# Substitutions in a nanobody against an L,D-transpeptidase

The target was an L,D-transpeptidase from Bacillota.

Target sequence: MTEEELQPGDATSHANPGTGALETVETEPEDSEDAQPDVPSTGLDAGGFEDLWIEVDVTEQLVRIMGGDQVIKEMIASTGKQGHETPLGTFEIQNRGEWFFSEKYQQGAKYWVSFRDWGLYLFHSVVMDRDGNVIQEEAEKLGQPASHGCVRLSIEDAKWIYDNVPEKTKVVIHK

Starting nanobody, numbered sequentially along the chain: DVQLQASGGGSVQAGGSLRLSCVASQNIPPDNIMGWYRQVPGSQRERVALITDSLAVYAGSVEGRFTISRDNAKNSIYLQMNNLKPEDSAVYYCRALDGRIYWGQGTQVTVSS

Computed backbone of the complex, before any changes:
């Protein structure tokens, strides 16, 4: 049903040269928290925070990176539009990838990170065309419900989650 | 603790302009969201505009009429409100994130027809 989601979260199609419009060879580094010397470490990196979790506030259209009760970082987001609501509840971070493209919606995005159904519901960048160009009309909606259920973020914020939030991190999505 | 001091509210006729200012008592990291909310008695506080170092977003009802800006050197944000309408009447609150969310005391905007 969701081969686009399987493709980003499944190894079956990562041979695609257009994967992650970045067209990159940086193969081994990003999942290693021990390789972050430049990151300010006041709560360590995101992987070093005690009680790290993600809050998605669909009413405010904000994503908050939490360390216990502290708000480490806050991001402007777009969740699912009416009729395609982002699921409410408690989830955890799953697989991730640098790029995906959905033939069904003719949209792609960078820095996707799944929180439900192994690639079906994602945090990811503002949407892009097949060539990796930002679709301006969709990007202008950031801060309002606009997606088909995924959580859209700025490219910088999507990359931050991609780089810093480990697998199994709790995600709480609420109104 | 961060303290936020809002000013610039007042009464104007419809079509007029006001500029709100909010000064934080300490530096707010540029990546941290600051913004303006408003509240009409009997209603929930609603988002008006948010700003980071890289983008600003607006409620649909104010887009094209209001402009949020930020001066990190002065620990301040501003809301330029043009073409004001009676439905813009509310108490306007500034808001900032620094470990937790802080709110200012609010400043009243009243737009008469």
């Amino acid at each position: 049903m969701t081969e686009e989601e399987l493709q980003p979260g499944d190894a079956t199609s990562h041979a695609n040269p257009g994967t992650g419009a970045l067209e990159t060879v940086e193969t081994e580094p990003e999942d290693s928290e021990d390789a972050q010397p430049d990151v300010p470490s006041t709560g360590l990196d995101a992987g070093g925070f005690e009680d790290l979790w993600i809050e998605v506030d669909v009413t405010e259209q904000l994503v908050r990176i939490m360390g216990g009760d502290q708000v480490i970082k806050e991001m402007i987001a777009s969740t699912g539009k009416q009729g395609h609501e982002t699921p409410l509840g408690t989830f955890e971070i799953q697989n991730r990838g640098e790029w995906f493209f959905s033939e069904k919606y003719q949209q792609g995005a960078k820095y996707w990170v799944s929180f439900r159904d192994w690639g079906l519901y994602l945090f990811h960048s503002v949407v892009m065309d097949r060539d990796g160009n930002v679709i301006q009309e969709e990007a202008e909606k950031l801060g309002q419900p606009a997606s088909h259920g995924c959580v859209r973020l700025s490219i910088e914020d999507a990359k931050w989650i991609y780089d810093n939030v480990p697998e199994k991190t709790k995600v709480v999505i609420h109104k | 603790d961060v303290q936020l001091q809002a000013s610039g509210g007042g009464s104007v006729q419809a079509g007029g302009s006001l500029r709100l200012s909010c000064v934080a008592s300490q530096n707010i990291p540029p990546d941290n969201i600051m913004g303006w909310y408003r509240q009409v008695p009997g209603s929930q506080r609603e988002r008006v505009a948010l700003i980071t170092d890289s983008l600003a977003v607006y409620a649909g009802s104010v887009e094209g009429r209001f402009t949020i800006s930020r001066d990190n050197a002065k620990n301040s944000i501003y809301l330029q409100m043009n073409n004001l309408k009676p439905e813009d009447s509310a108490v306007y609150y500034c808001r900032a994130l620094d470990g937790r969310i802080y709110w200012g005391q609010g400043t009243q905007v009243t737009v008469s027809s």

All structures and binding outcomes here were predicted, not measured by experiment.

## 1. Thr52His

The first candidate carried Thr52His in the nanobody's CDR2, and its predicted binding was stronger than that of the starting design. Threonine had only grazed target Ile76, whereas the larger histidine also reached lightly toward target Glu74 and Asp157. Binder Leu50 gained packing against target Leu62 as well. Either that packing or the fit of a polar ring near acidic side chains may have helped. This candidate became the template for further substitutions.

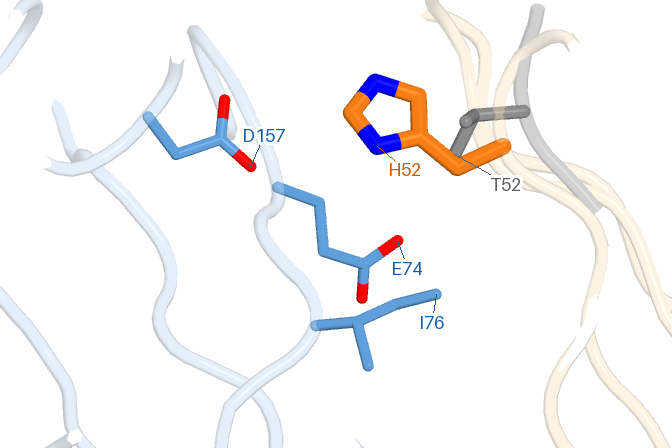
Thr52His with target Glu74, Ile76 and Asp157, showing the old side chain in gray, the new one in orange and target residues in blue. Throughout, dashed lines are the polar contacts of just the one model drawn; the text follows the consensus of the predictions, so the two can differ.

## 2. Val57Tyr

Val57Tyr, also in CDR2, scored below the template and was discarded. Valine had rested against target Ile76. Tyrosine kept that contact and extended to Leu142 in a target loop, while binder Leu50 regained packing on Ile76. The added contacts did not explain the decline, although the bulky ring may have been awkward to accommodate.

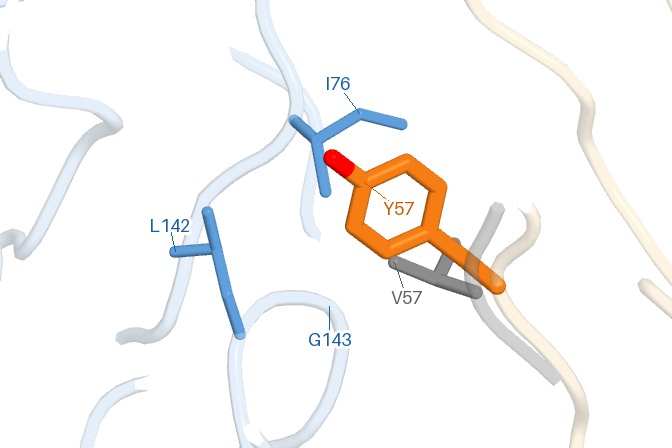
Val57Tyr beside target Ile76, Leu142 and Gly143.

## 3. Gly99Thr

In CDR3, Gly99Thr was disfavored by the calculation. Glycine had formed a backbone-to-backbone hydrogen bond with Val71 in a target strand, but threonine only brushed target Gln70 and Val71. Having no side chain probably let glycine bring the backbones together. New packing of binder His52 on target Ile76 did not compensate, and glycine stayed.

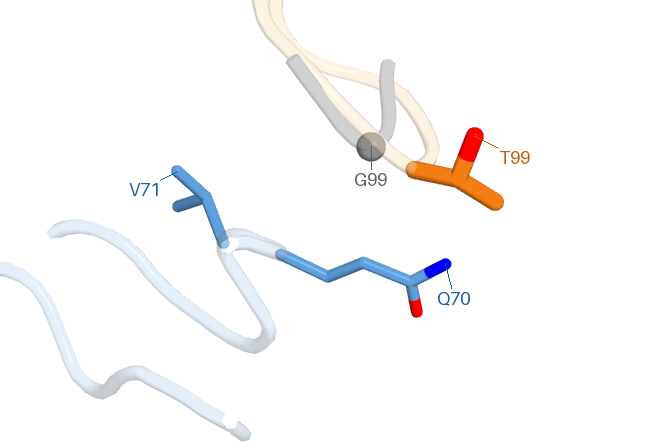
Gly99Thr with target Gln70 and Val71.

## 4. Leu50Phe

With Leu50Phe in CDR2, predicted binding was much weaker. Both side chains packed against target Leu62, so the contacts alone gave no reason for so large a loss. The rigid aromatic ring may have fitted this hydrophobic spot less well than leucine, which was retained.

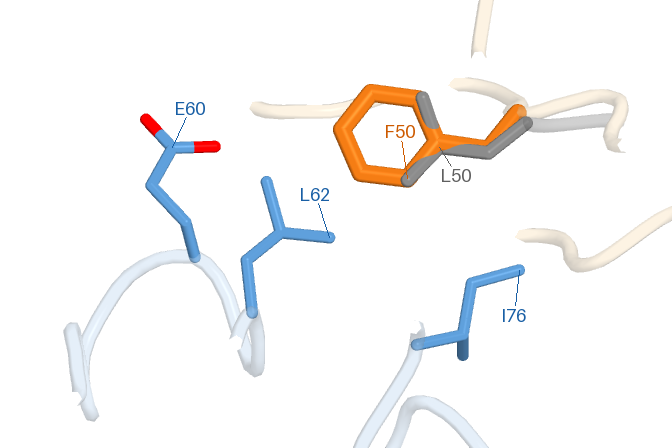
Leu50Phe among target Glu60, Leu62 and Ile76.

## 5. Ile33His

The CDR1 substitution Ile33His was expected to hurt binding. Isoleucine had lain along target strand residues Glu74, Met75 and Ile76. Histidine made a hydrogen bond to Glu74 but gave up the packing on Met75, and the salt bridge from binder Asp31 to target Lys73 disappeared. The new bond apparently did not repay those losses, so the template was unchanged.

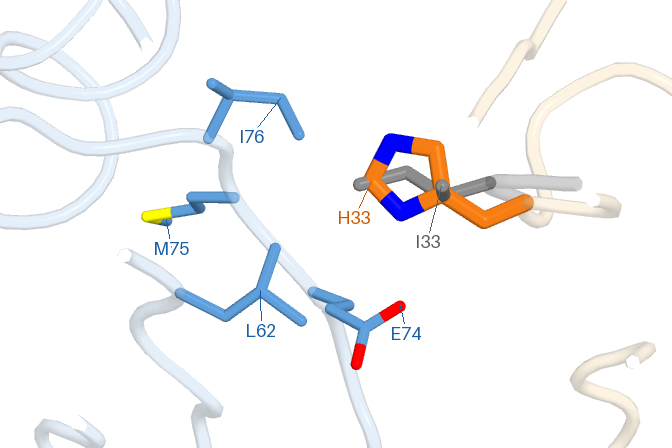
Ile33His with target Leu62, Glu74, Met75 and Ile76.

## 6. Leu97Val

Predicted binding was improved by Leu97Val in CDR3. Leucine had packed against target Val71 and Glu74, while the shorter valine packed against Val71 alone. It plausibly preserved the useful hydrophobic contact without pressing a nonpolar group toward the charged glutamate. The candidate, carrying His52 and Val97, became the template.

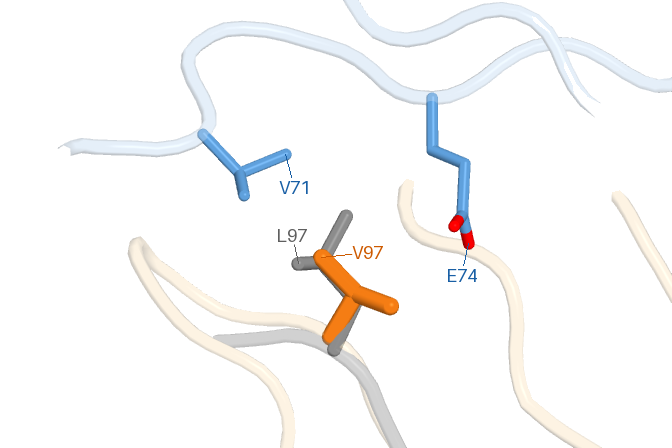
Leu97Val beside target Val71 and Glu74.

## 7. Val97Gly

Val97Gly removed the same side chain altogether and scored far below the new template. Packing on target Val71 vanished, leaving only a faint contact with target Glu74. The loss of hydrophobic surface, perhaps together with a more flexible CDR3, was the likely cost. Valine was kept.

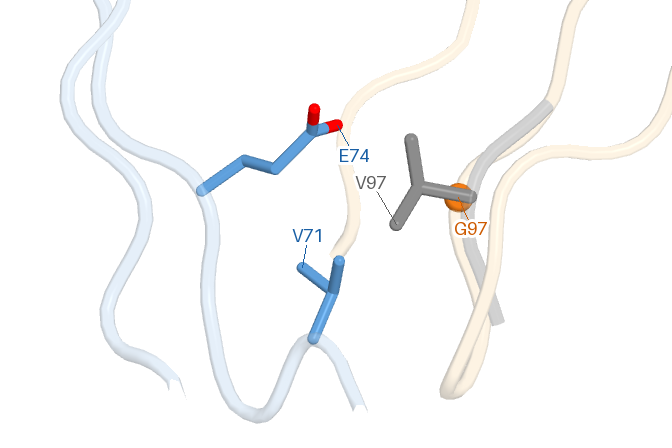
Val97Gly with target Val71 and Glu74.

## 8. Ile33Leu

The calculation strongly disfavored Ile33Leu, an exchange between isomers in CDR1. Leucine still lay against target Glu74 and Ile76 but no longer against Met75, and binder Leu50 lost its packing on target Leu62. Because size and hydrophobicity hardly changed, the result suggested that isoleucine's shape, branched next to the backbone, mattered here. The substitution was dropped.

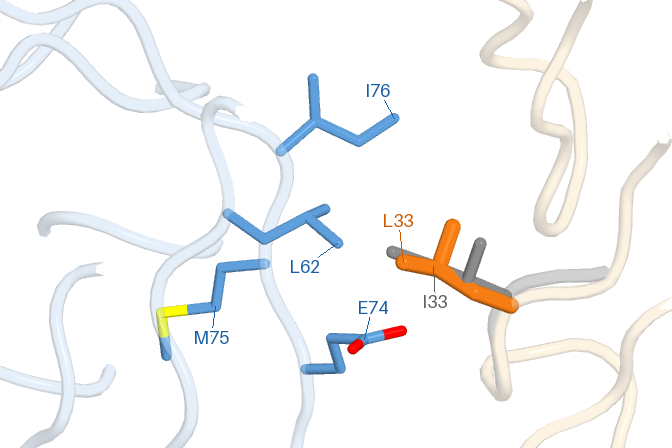
Ile33Leu among target Leu62, Glu74, Met75 and Ile76.

## 9. Val97Ala

Back in CDR3, Val97Ala reduced predicted binding and was not adopted. Alanine packed against target Glu74 instead of Val71. The penalty was smaller than with glycine, consistent with a methyl group supplying some packing while being too short to replace valine against Val71.

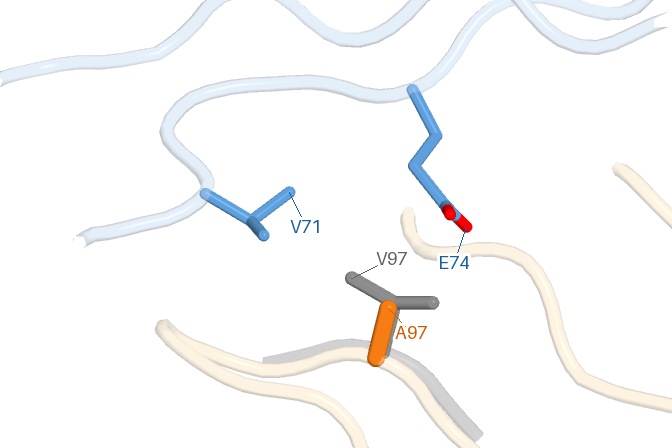
Val97Ala beside target Val71 and Glu74.

## 10. Ala59Ser

Ala59Ser in CDR2 left predicted binding essentially unchanged. Alanine had only skimmed Gln144 in a target loop, and serine made no persistent contact with the target. The position seemed too peripheral for an added hydroxyl to matter, and the template kept alanine.

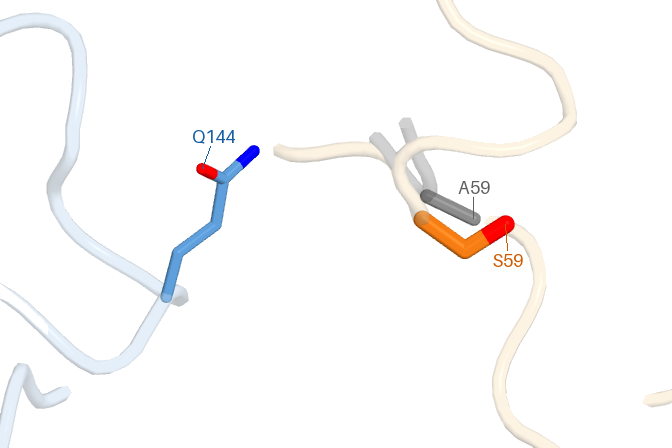
Ala59Ser with target Gln144.

## 11. Val97Phe

Placing an aromatic ring in CDR3 through Val97Phe was expected to hurt binding greatly. Phenylalanine packed on target Glu74 as well as Val71, but binder Gly99 lost its backbone hydrogen bond to Val71, and binder Leu50 came away from target Leu62. Elsewhere, binder Val57 gained packing on target Gly143, and binder Glu63 formed a hydrogen bond to target Gln144. These scattered changes suggested that the ring had pushed the nanobody into a less favorable seating. Valine remained.

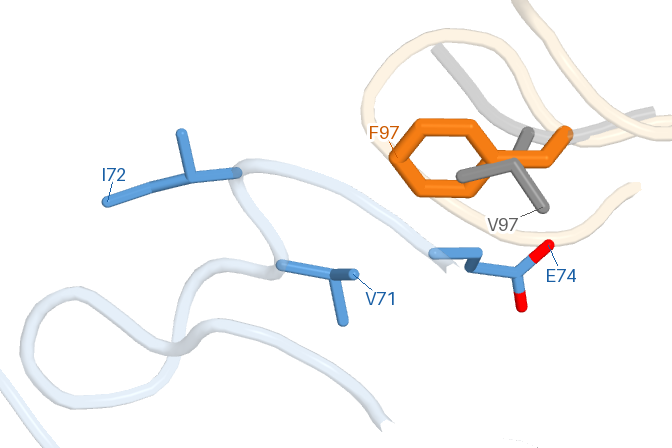
Val97Phe with target Val71, Ile72 and Glu74.

## 12. Tyr58Arg

The candidate with Tyr58Arg in CDR2 scored far below the template and was set aside. Tyr58 had made a backbone hydrogen bond to target Gln144, whereas arginine made only glancing contact with that residue. Since the lost bond involved the backbone, the tyrosine ring may have acted indirectly by holding this stretch of the nanobody in position.

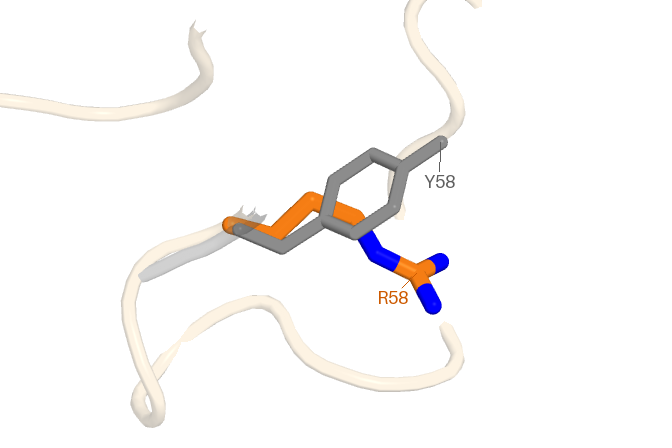
Tyr58Arg, with no target residue close enough to be drawn.

## 13. Arg95Pro

Predicted binding was sharply reduced by Arg95Pro in CDR3. Arginine had formed a salt bridge with target Glu74, despite lying near the like charge of target Arg64. The proline candidate could not be placed reliably on the target, so its contacts were unknown. Proline removed the charge and may also have distorted the backbone at the base of the loop. Arginine was retained.

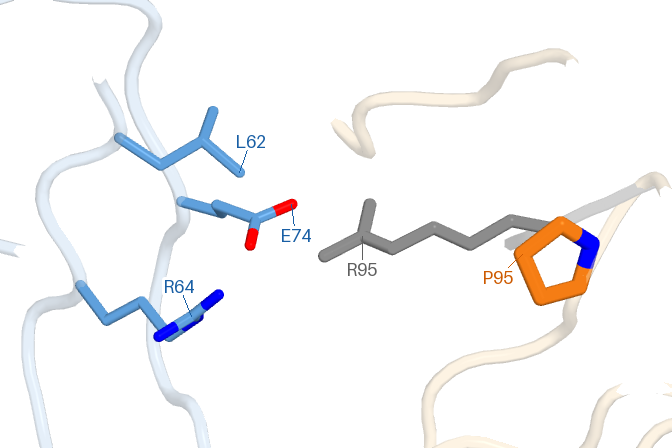
Arg95Pro, superimposed on the template's pose, with target Leu62, Arg64 and Glu74.

## 14. Ile33His

Ile33His was tried again in CDR1, now on the template containing Val97, and predicted binding was much weaker. This time histidine both hydrogen-bonded to target Glu74 and preserved the packing on Glu74, Met75 and Ile76. The contacts therefore did not explain the result, and losing Met75 could not be the general reason that replacements fared poorly here. A preference for isoleucine's particular nonpolar shape fitted every candidate at this position, and isoleucine stayed.

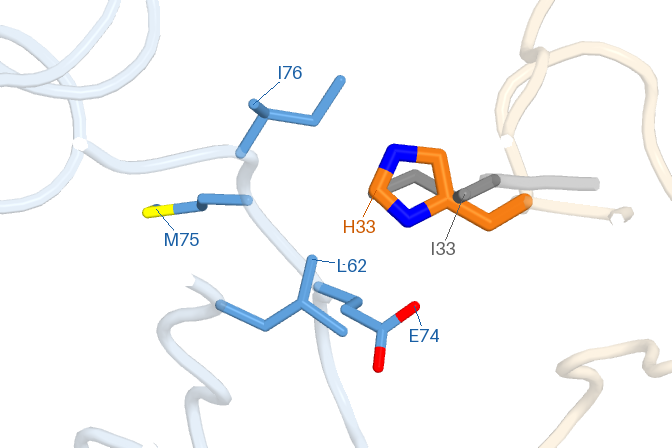
Ile33His beside target Leu62, Glu74, Met75 and Ile76.

## 15. Asp53Asn

Asp53Asn in CDR2 was favored by the calculation. Neither side chain held a stable contact with the target, so direct interactions offered no explanation. In the starting design, however, Asp53 had lain near target Glu156, and a neutral amide of similar size may have eased repulsion between the acids. Asn53 joined His52 and Val97 in the template.

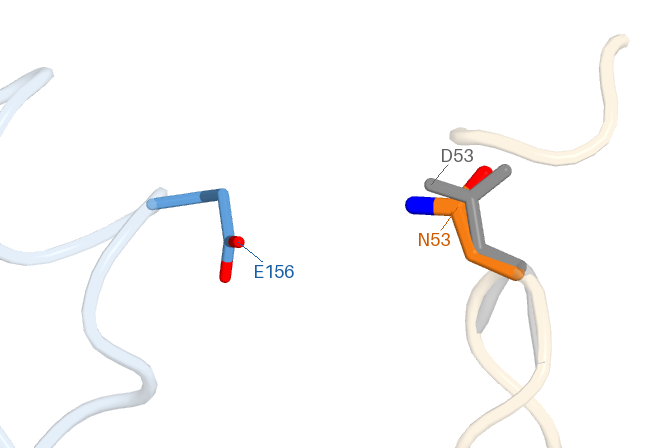
Asp53Asn with target Glu156.

## 16. Leu55Met

Leu55Met in CDR2 scored about level with the template. Methionine preserved leucine's packing on target Ile76 and also reached target Leu142. The extra contact brought no evident benefit, possibly because ordering a more flexible side chain offset it. The template kept leucine.

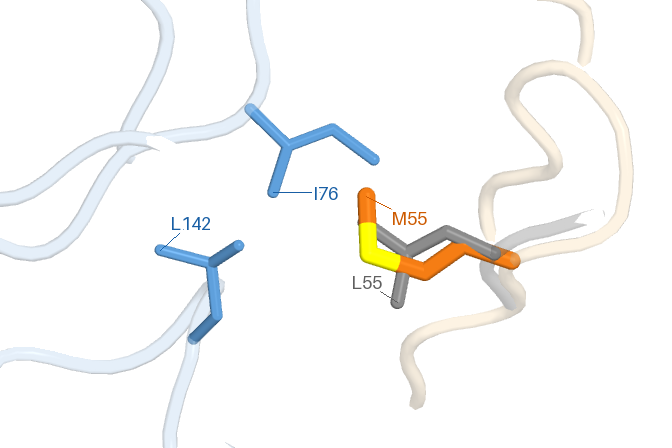
Leu55Met beside target Ile76 and Leu142.

## The final design and the target's preferences

The best design combined Thr52His, Asp53Asn and Leu97Val. Its predicted binding was much stronger than that of the starting nanobody, and its interface was modelled with confidence.

Final sequence: DVQLQASGGGSVQAGGSLRLSCVASQNIPPDNIMGWYRQVPGSQRERVALIHNSLAVYAGSVEGRFTISRDNAKNSIYLQMNNLKPEDSAVYYCRAVDGRIYWGQGTQVTVSS

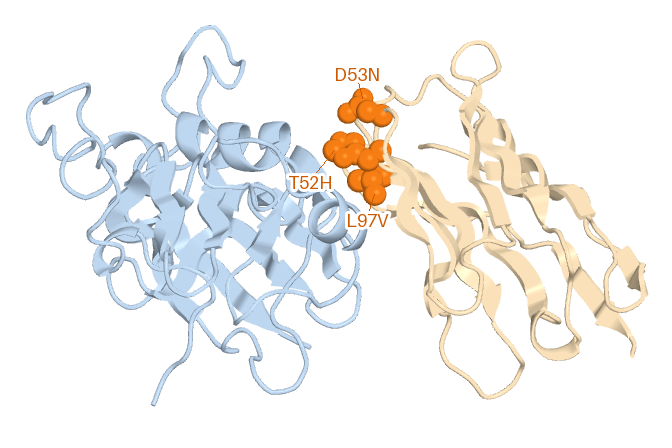
The whole final complex, with the target in pale blue, the nanobody in pale orange and the side chains changed by Thr52His, Asp53Asn and Leu97Val as orange spheres.

The predictions favored closely fitted aliphatic side chains against the target's strands: binder Ile33 along Glu74, Met75 and Ile76, binder Leu50 on Leu62, and binder Val97 on Val71. At position 97, valine outscored both smaller and larger residues. Binder His52, Leu55 and Val57 gathered around target Ile76, with methionine tolerated at 55. Neutral asparagine was preferred to aspartate at 53, and either alanine or serine served at 59.

Polar contacts accompanied this packing. The calculation favored keeping binder Gly99 for its backbone bond to target Val71, Arg95 opposite target Glu74, and tyrosine at 58. In the final model, binder Asp31 also paired with target Lys73, framework Tyr37 hydrogen-bonded to target Glu60, and framework Arg47 bonded to the backbone of target Glu60 and Gly143, although no substitution tested those positions.

The changes to avoid, according to the predictions, were aromatic bulk at 50, 57 or 97, trimming of Val97, leucine or histidine at 33, arginine at 58, proline at 95 and threonine at 99. Preserving side-chain fit and backbone hydrogen bonds appeared to matter more against this target than simply adding contacts.